# Fitting a nanobody to a bacterial AMMECR1 domain-containing protein

An isoleucine on a loop of the target, a bacterial AMMECR1 domain-containing protein, offers a hydrophobic foothold in a site rich in prolines and arginines. The binder is a 112-residue nanobody. All structures and binding outcomes here are computed predictions, and none comes from an assay.

Target sequence: MEPFPHAKQAIAIARNALEAAVQGKTYRLPRDVPPELTSRRAGVFLTLVKNGKLRACWGTLEPQHRHIAEEIVASARGVLTRDTRFPPLRADEIDRVRIILTIVISPPQPTSPARIRPREHGVLVRSGNRSAVVLPHEGRTVRRMLTLARQKARIREGEAVDVYVFRVVTIEEPTPPKPLRSPAVPAPPPPAGHAERPLSEAPLARGW

Starting nanobody: EVQLVESGGGLVQAGGSLRLSCVASGITFDTYINAWYRQPPGNERDWVATILVGRTDYADSVKGRFTVSRDNAKNTLYLQMNSLEPEDTATYYCWDFNNRIWGQGTLVTVSS

Computed backbone of the complex, before any changes:
């Protein structure tokens, strides 16, 4: 049994939305998206992996759109440019990235570092108006997850921080087909030269 | 509007068993993802168990002792708690994914 209803269609929506976004096109959901994806709301994150390493990640902890399918589409647009740790995704990379779709299935709960379980828990850190999320696959130890979260939120070492955990369902795209030998996909326009590091202005910062 | 009401809590000796119920009323209970949490006295609320379609997940501290189940025809979520320990003393809450609501809680006290 799939851990989430219509997981294959959910990941296909993510792939198609990402492909449209990288080409500057608007993606429209098909009319036949299953009601399990259009009648429920959850926060989602879309993570891109290239050569076994993180390429970009974007999403929100709380739902910001009408339902999960629209949330996936919005995350695909956001992941293209909003993770300022990385250059914007280029069209010529699209066949070499693998998608990991993360669906938030619990409310965030306050916790302490001793109670965080890497690879199982997502982590939210907050200090004042700054916050950031680290997903279970982004760090192998509590120390690394918390370090990443502080860096994403621009929370200095030594600043007091509130820590929360949440649970997820993770849907991984199958290994992509071999790269095509056909004519190259047109390159995206050059990025605007954005240099901002953290995701602190992402909707997830306020939505728990 | 959906309301969630937990019941079945009480005082039990260590080693005993309790079965908690969470009944949804007001509208049809969404049966996709439901969860149990607990809040020990003076502590934060903690995850206990989650039921999805075809899958159940448990916190390590309760694995093998607690079983979550669901009766969709009765709009009811259950938590069977066996081999109870004093550390299981808490107010137990159910949570519904789609409606994003909590129940009011039911107190379980495990005495040595």
């Amino acid at each position: 049994m799939e851990p989430f209803p219509h997981a294959k269609q959910a990941i296909a929506i993510a792939r198609n939305a990402l492909e449209a976004a990288v080409q500057g096109k608007t993606y429209r959901l098909p009319r036949d998206v299953p009601p399990e994806l259009t009648s429920r709301r959850a926060g989602v994150f879309l993570t891109l992996v290239k050569n076994g390493k993180l390429r970009a990640c974007w999403g929100t902890l709380e739902p910001q759109h009408r339902h999960i399918a629209e949330e996936i589409v919005a995350s695909a647009r956001g992941v293209l440019t909003r993770d300022t740790r990385f250059p914007p995704l280029r069209a010529d990379e699209i066949d070499r990235v693998r998608i990991i779709l993360t669906i938030v299935i619990s409310p965030p709960q306050p916790t302490s570092p001793a109670r965080i379980r890497p690879r199982e828990h997502g982590v939210l850190v907050r200090s004042g108006n700054r916050s950031a999320v680290v997903l279970p696959h982004e760090g192998r130890t509590v120390r690394r997850m918390l370090t990443l979260a502080r860096q994403k939120a621009r929370i200095r070492e030594g600043e007091a921080v509130d820590v929360y955990v949440f649970r997820v369902v993770t849907i991984e795209e199958p290994t992509p087909p071999k790269p095509l030998r056909s004519p190259a996909v047109p390159a995206p326009p050059p990025p605007a030269g954005h240099a901002e590091r953290p995701l602190s202005e992402a909707p997830l910062a306020r939505g728990w | 509007e959906v309301q969630l009401v937990e019941s079945g809590g009480g005082l039990v000796q260590a080693g005993g068993s309790l079965r908690l119920s969470c009944v949804a009323s007001g509208i049809t209970f969404d049966t996709y993802i439901n969860a149990w949490y607990r809040q020990p006295p003076g502590n934060e609320r903690d995850w206990v168990a989650t039921i999805l379609v075809g899958r159940t997940d448990y916190a390590d501290s309760v694995k093998g002792r607690f079983t979550v189940s669901r009766d969709n025809a009765k709009n009811t979520l259950y938590l069977q708690m066996n081999s109870l320990e004093p550390e299981d003393t808490a107010t137990y809450y159910c949570w519904d994914f789609n409606n994003r609501i909590w129940g009011q809680g039911t107190l379980v006290t495990v005495s040595s």

Numbering is sequential along each chain, without an antibody scheme. That isoleucine, the target's Ile105, initially meets Ile33 from the binder's first binding loop, CDR1, and Trp95 and Phe97 from CDR3. Nearby, the target's Arg40 lies against both loops. Each step alters the parent sequence, the best design so far, and its substitutions are discarded unless the prediction improves.

## The binding loops around the target's Arg40 and Ile105

Step 1 combines D30Q in CDR1 with L52F in CDR2, which on this prediction would make binding weaker. Glutamine lacks the charge for the salt bridge between the binder's Asp30 and the target's Arg40, while phenylalanine enlarges a side chain that only grazes the target's Pro3 and Val169. The variant cannot be placed reliably, so its contacts are unknown.

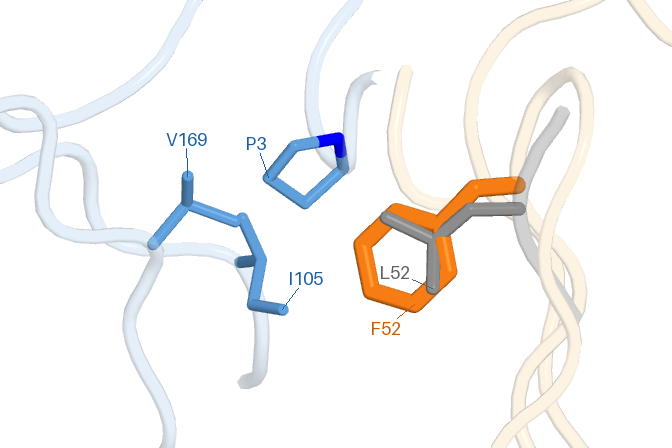
L52F is shown with the old side chain gray, the new one orange, and the target's Pro3, Ile105 and Val169 blue. Each close-up shows one of several predicted models, with close polar atoms joined by dashes; only those that persist from model to model count as bonds in the text.

Step 2 introduces Y32L and F97N, which are predicted to improve binding greatly and give the new parent sequence. The binder's Phe97 rests against the target's Arg40, Ala42 and Ile105; Asn97 keeps the Ile105 contact and hydrogen-bonds to the target backbone at Val104 and Ser106. A small amide, able to donate and accept hydrogen bonds, plausibly suits this exposed backbone better than a ring.

Meanwhile, the binder's Leu32 only brushes Arg40, giving up tyrosine's contacts with the target's Phe4 and Pro5 and its hydrogen bond to the Pro3 backbone, where the binder's Arg55 now bonds instead. Either substitution could contribute to the gain.

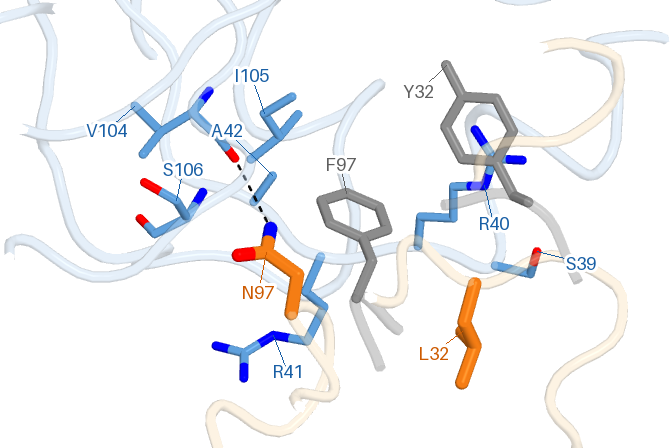
F97N and Y32L appear with the target's Arg40, Ala42, Val104, Ile105 and Ser106.

Step 3 makes T31I and L32M in CDR1, and the modelled complex is less tight than the parent's. The binder's Met32 lies more fully against the target's Arg40, but Ile31 loses threonine's light touch there, and neighboring Ile33 leaves the target's Ile105. Losing that hydrophobic contact may outweigh the gains, which include new hydrogen bonds from the binder's Asn98.

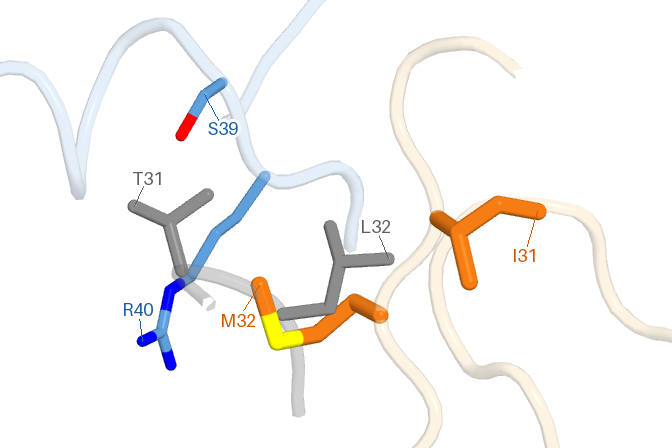
L32M and T31I are drawn beside the target's Ser39 and Arg40.

After L52Y and N98S in step 4, the binder is expected to hold the target more loosely than the parent does. Its Tyr52 makes fuller contact with the target's Val169. In CDR3, Ser98 retains asparagine's hydrogen bond to the target's Arg41 backbone but no longer leans on Arg40. The binder's Arg55 also releases the target's Pro3, leaving several possible causes.

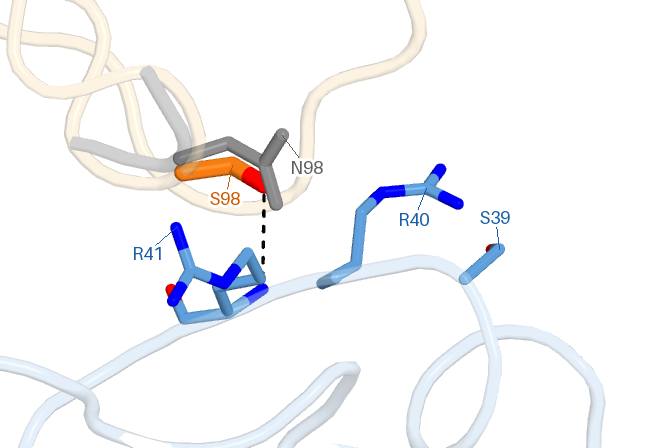
N98S is shown with the target's Ser39, Arg40 and Arg41.

Step 5 brings I33R and V53L, which on this prediction would make binding far weaker. In the parent, Ile33 and Val53 meet the target's Ile105 and Pro5, respectively. No dependable arrangement emerges for the variant, but setting a charged arginine against a hydrocarbon surface is likely to be costly.

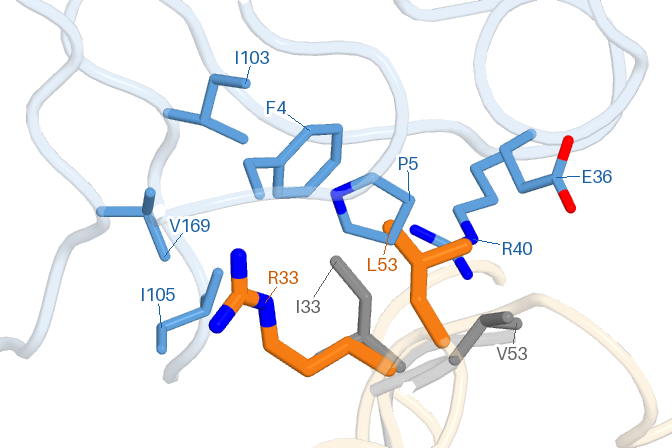
I33R and V53L are overlaid on the parent's pose near the target's Phe4, Pro5, Arg40 and Ile105.

Introduced into CDR3 in step 6, N98Y and R100A severely impair predicted binding. Tyrosine puts a bulky ring where the binder's Asn98 meets the target's Arg41 backbone. Alanine has neither the charge nor the reach of the binder's Arg100, which pairs with the target's Glu62 and lies against Pro63. The variant's placement is uncertain, and the effects cannot be separated.

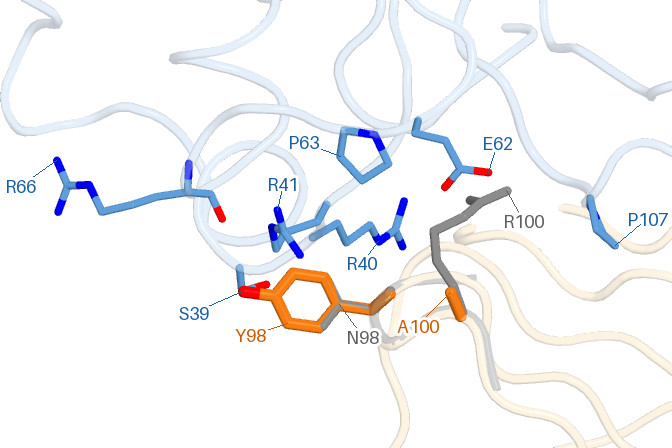
N98Y and R100A are laid onto the parent's pose with the target's Arg40, Arg41, Glu62 and Pro63.

In step 7, the L32D and R55K variant forms a complex computed to be less tight than the parent's. The binder's Asp32 finds no lasting partner, although the target's Arg40 is nearby. In CDR2, Lys55 keeps the positive charge but only skims the target's Glu2 and Pro3, losing arginine's backbone hydrogen bond. A salt bridge gained between the binder's Asp57 and the target's Arg167 apparently does not compensate.

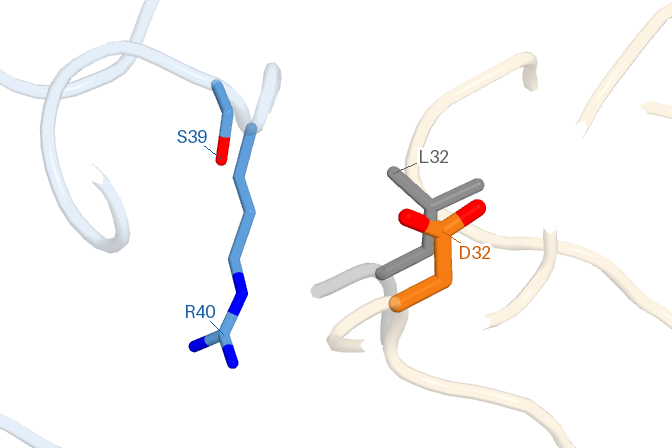
L32D appears beside the target's Ser39 and Arg40.

## The target's Val104 to Pro107 stretch and its neighbors

After I33F and W95S in step 8, the predicted hold is far looser than the parent's. The binder's Ile33 and Trp95 normally cover the target's Ile105 and Pro107. A ring may crowd the former site while serine leaves the latter bare, though there is no trustworthy model of the complex to confirm this.

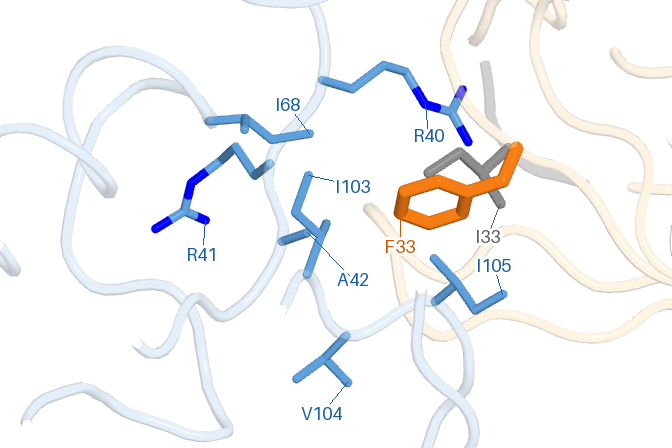
I33F is shown among the target's Arg40, Ala42, Val104 and Ile105.

Step 9 pairs N97L with R100Q, and on this prediction binding would be much weaker. The binder's Leu97 still touches the target's Ile105, but its side chain cannot hydrogen-bond to the Val104 and Ser106 backbone. The binder's Gln100 stays against the target's Pro63 without the Glu62 salt bridge. Since leucine is close to asparagine in size, lost polarity at position 97 is a plausible cause, though it is not isolated.

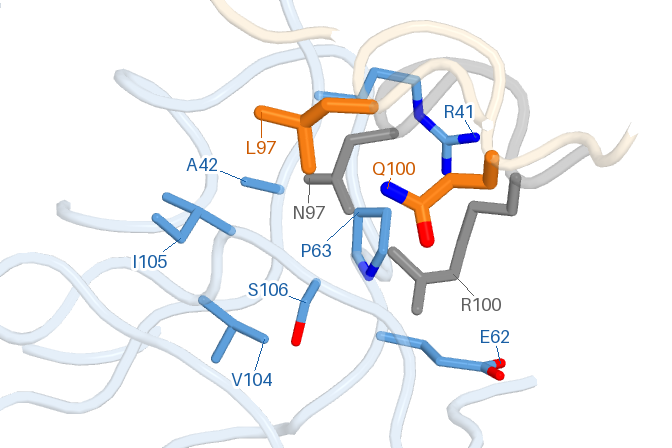
N97L and R100Q appear with the target's Glu62, Pro63, Val104, Ile105 and Ser106.

When step 10 introduces L52V and N97Y, modelled binding is strongly impaired. Valine shortens a binder side chain that hardly reaches the target's Pro3 and Val169. Tyrosine is polar at its tip, but probably too long to reproduce the backbone bonds of the binder's Asn97. The variant has no reliable placement.

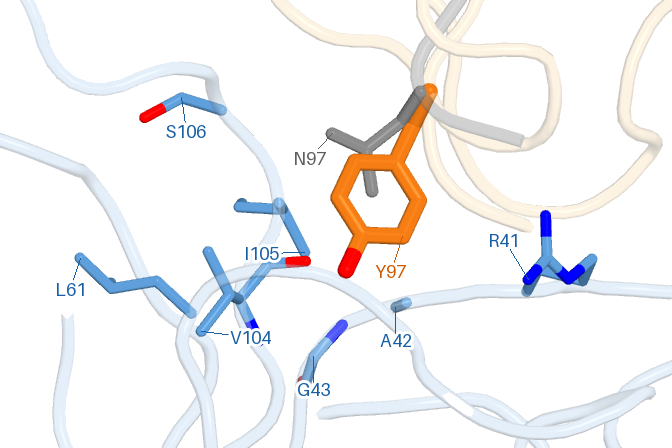
N97Y is superimposed on the parent's pose beside the target's Ala42, Val104, Ile105 and Ser106.

Step 11 places L32Q and I33K in CDR1, giving a complex expected to be far less tight than the parent's. Polar groups replace the binder's leucine near the target's Arg40 and its isoleucine against Ile105. The new contacts are unresolved, but lysine, like arginine earlier, would bring charge to a nonpolar patch.

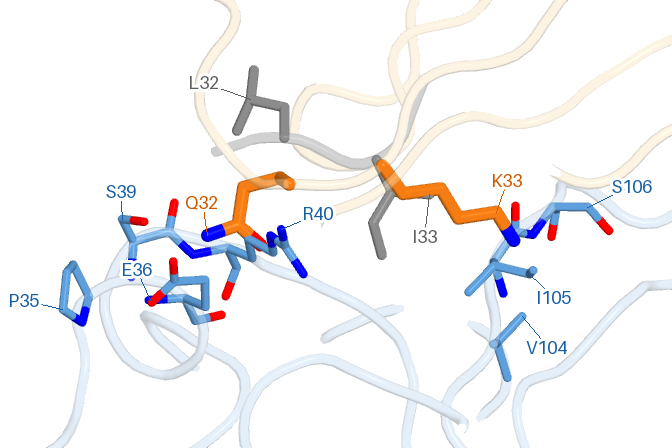
I33K and L32Q are overlaid on the parent's pose near the target's Glu36, Arg40 and Ile105.

## CDR2 and the target's N-terminal segment

After I33L and L52F in step 12, the binder is predicted to hold on much more loosely than the parent. Its Phe52 reaches the target's Phe4, Ile105 and Val169, but its Leu33 loses steady contact, and its Arg55 loses the bond to the target's Pro3. Leucine and isoleucine differ only in branching, so shape may matter at position 33, although the new ring could also be displacing its neighbors.

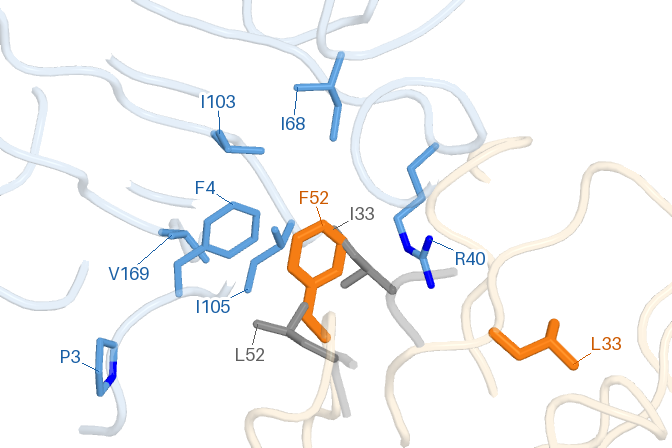
L52F and I33L are drawn with the target's Pro3, Phe4, Ile105 and Val169.

Step 13 tries V53F and N98Y, which on this prediction would weaken binding greatly. Aromatic rings replace the binder's compact Val53, beside the target's Pro5, and its Asn98, beside the target's Arg40 and Arg41. Crowding is a reasonable guess, but no convincing bound structure emerges.

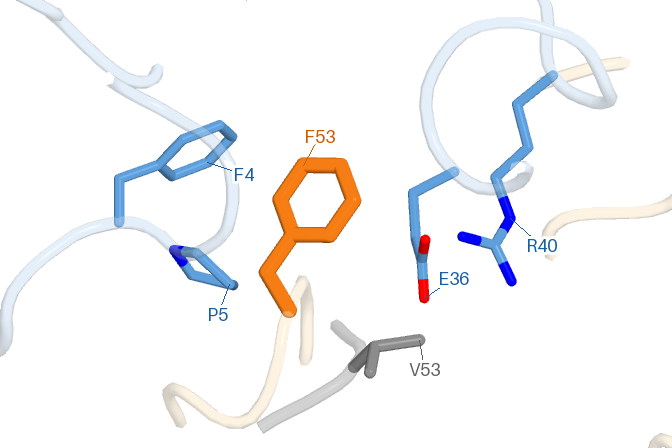
V53F is shown near the target's Phe4, Pro5, Glu36 and Arg40.

Introduced in step 14, T31S and L52I improve predicted binding, and both join the parent sequence. The binder's Ser31 grazes the target's Arg40 just as threonine does. The clearer change is in CDR2, where Ile52 exchanges leucine's glancing contacts for a seat against the target's Phe4, Pro5 and Ile105. Branching closer to the backbone seems to fit this hydrophobic patch without adding volume, though serine may also help.

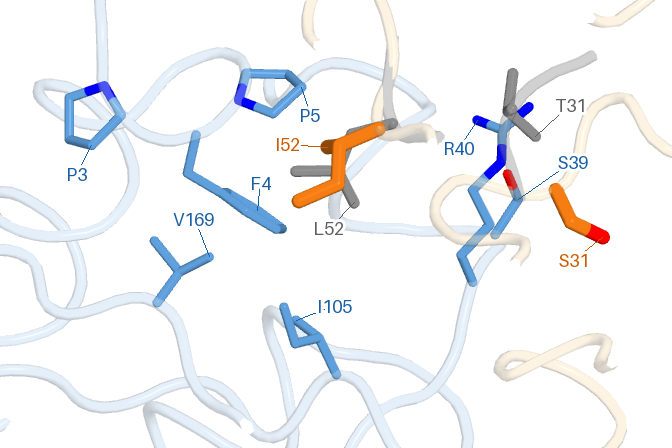
L52I and T31S appear with the target's Phe4, Pro5, Arg40 and Ile105.

## The flanks at the target's Arg40, Pro63 and Pro107

In step 15, the S31Q and W95L variant gives a modelled complex far less tight than the parent's. The binder's Gln31 remains at the fringe of the target's Arg40, and its Leu95 still meets the target's Pro107, while its Arg100 slips off the target's Pro63. These modest contact changes do not explain so large a loss.

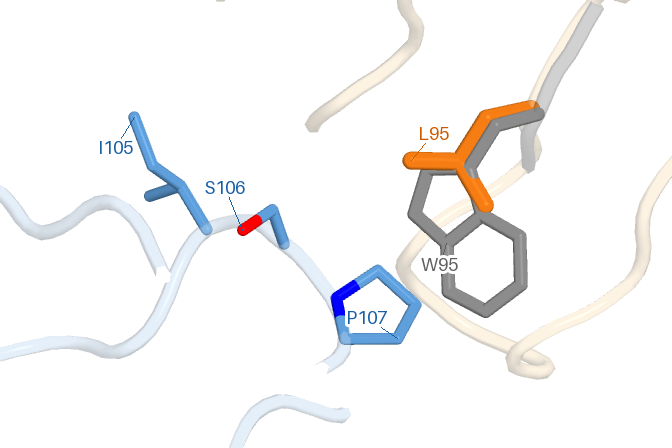
W95L is drawn beside the target's Ile105, Ser106 and Pro107.

After S31E and I52L in step 16, the computed hold is much looser than the parent's. The binder's Glu31 only brushes the target's Glu36 and Arg40, forming no salt bridge. Its Leu52 withdraws from the target's Phe4, Pro5 and Ile105 to the earlier faint contacts. This supports a preference for isoleucine, although repulsion between the glutamates could add to the loss.

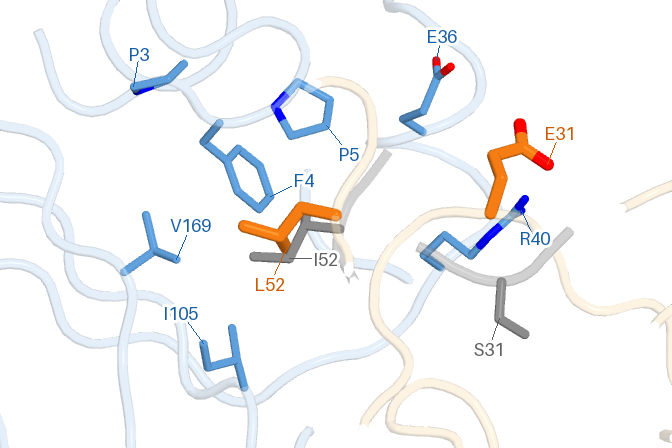
I52L and S31E are shown with the target's Phe4, Pro5, Glu36, Arg40 and Ile105.

Step 17 combines V53G and R100Q, which on this prediction would make binding stronger, so both are carried forward. The binder's Gly53 gives up what is by now a faint contact with the target's Pro5. Its Gln100 keeps the target's Pro63 but loses the Glu62 salt bridge. Elsewhere, the binder's Ile33 and Arg45 gain contacts with the target's Phe4 and Gln109, perhaps because removing valine lets the nanobody settle differently. R100Q also occurs in step 9, which points to N97L as the likelier problem there.

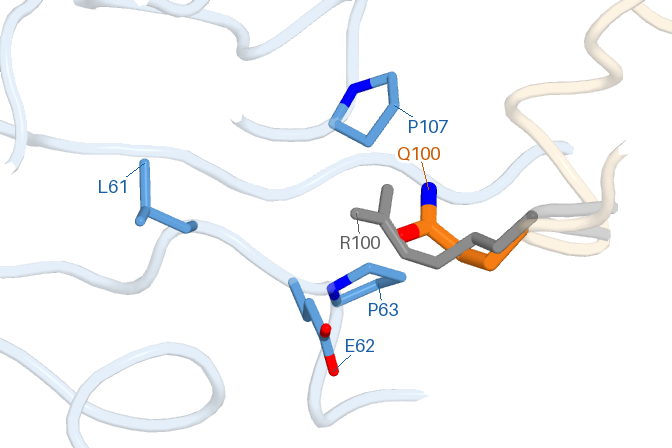
R100Q appears with the target's Leu61, Glu62, Pro63 and Pro107.

When step 18 introduces R55Y and N98R, predicted binding is severely impaired. The binder's Arg98 loses asparagine's bond to the target's Arg41 backbone and finds no stable replacement. Its Tyr55 meets the target's Thr26 and Arg77, whereas arginine skims Glu2 and Pro3. The whole nanobody sits differently, so these contacts do not simply add to the existing interface.

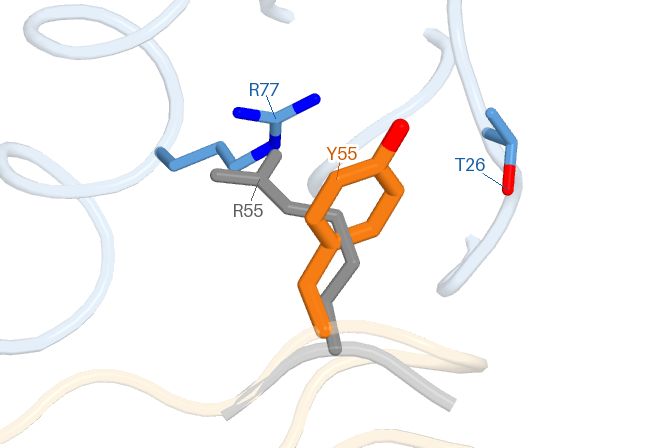
R55Y is shown near the target's Thr26 and Arg77, with the old binder laid onto the new pose.

## The interface as a whole

The best design comes from step 17 and carries T31S, Y32L, L52I, V53G, F97N and R100Q. It is predicted to bind far better than the starting nanobody, with a confidently modelled interface.

Final nanobody: EVQLVESGGGLVQAGGSLRLSCVASGITFDSLINAWYRQPPGNERDWVATIIGGRTDYADSVKGRFTVSRDNAKNTLYLQMNSLEPEDTATYYCWDNNNQIWGQGTLVTVSS

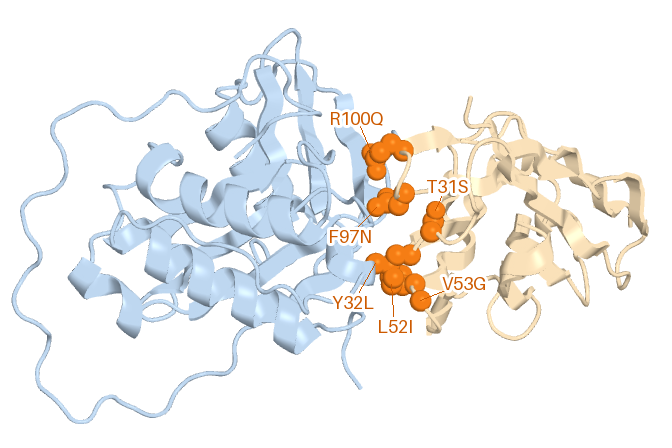
The final complex shows the target in pale blue and the binder in pale orange, with side chains that differ from the start as orange spheres.

The predictions favor compact, branched hydrophobic side chains against the target's Phe4, Pro5 and Ile105, supplied by the binder's Ile33 and Ile52. The binder's Leu32 also reaches Phe4, Pro5, Glu36 and Arg40 on the target in the final model. Alongside this patch, small amides suit the exposed backbone: the binder's Asn97 and Asn98 bond to the target's Val104 and Arg41. The binder's Trp95 and Trp102 cover the target's Pro107, and its Asp30, Asp46 and Asp60 pair with the target's Arg40, Arg115 and Arg117, though the framework positions are never varied.

Because every substitution comes with a partner, preferences at single positions remain inferences. The predictions accommodate small residues at binder positions 31 and 53 and a neutral glutamine at 100. They disfavor positive charge or altered shape at 33, aromatic rings at 52, smaller replacements for Trp95, and bulky or nonpolar side chains in place of the asparagines at 97 and 98.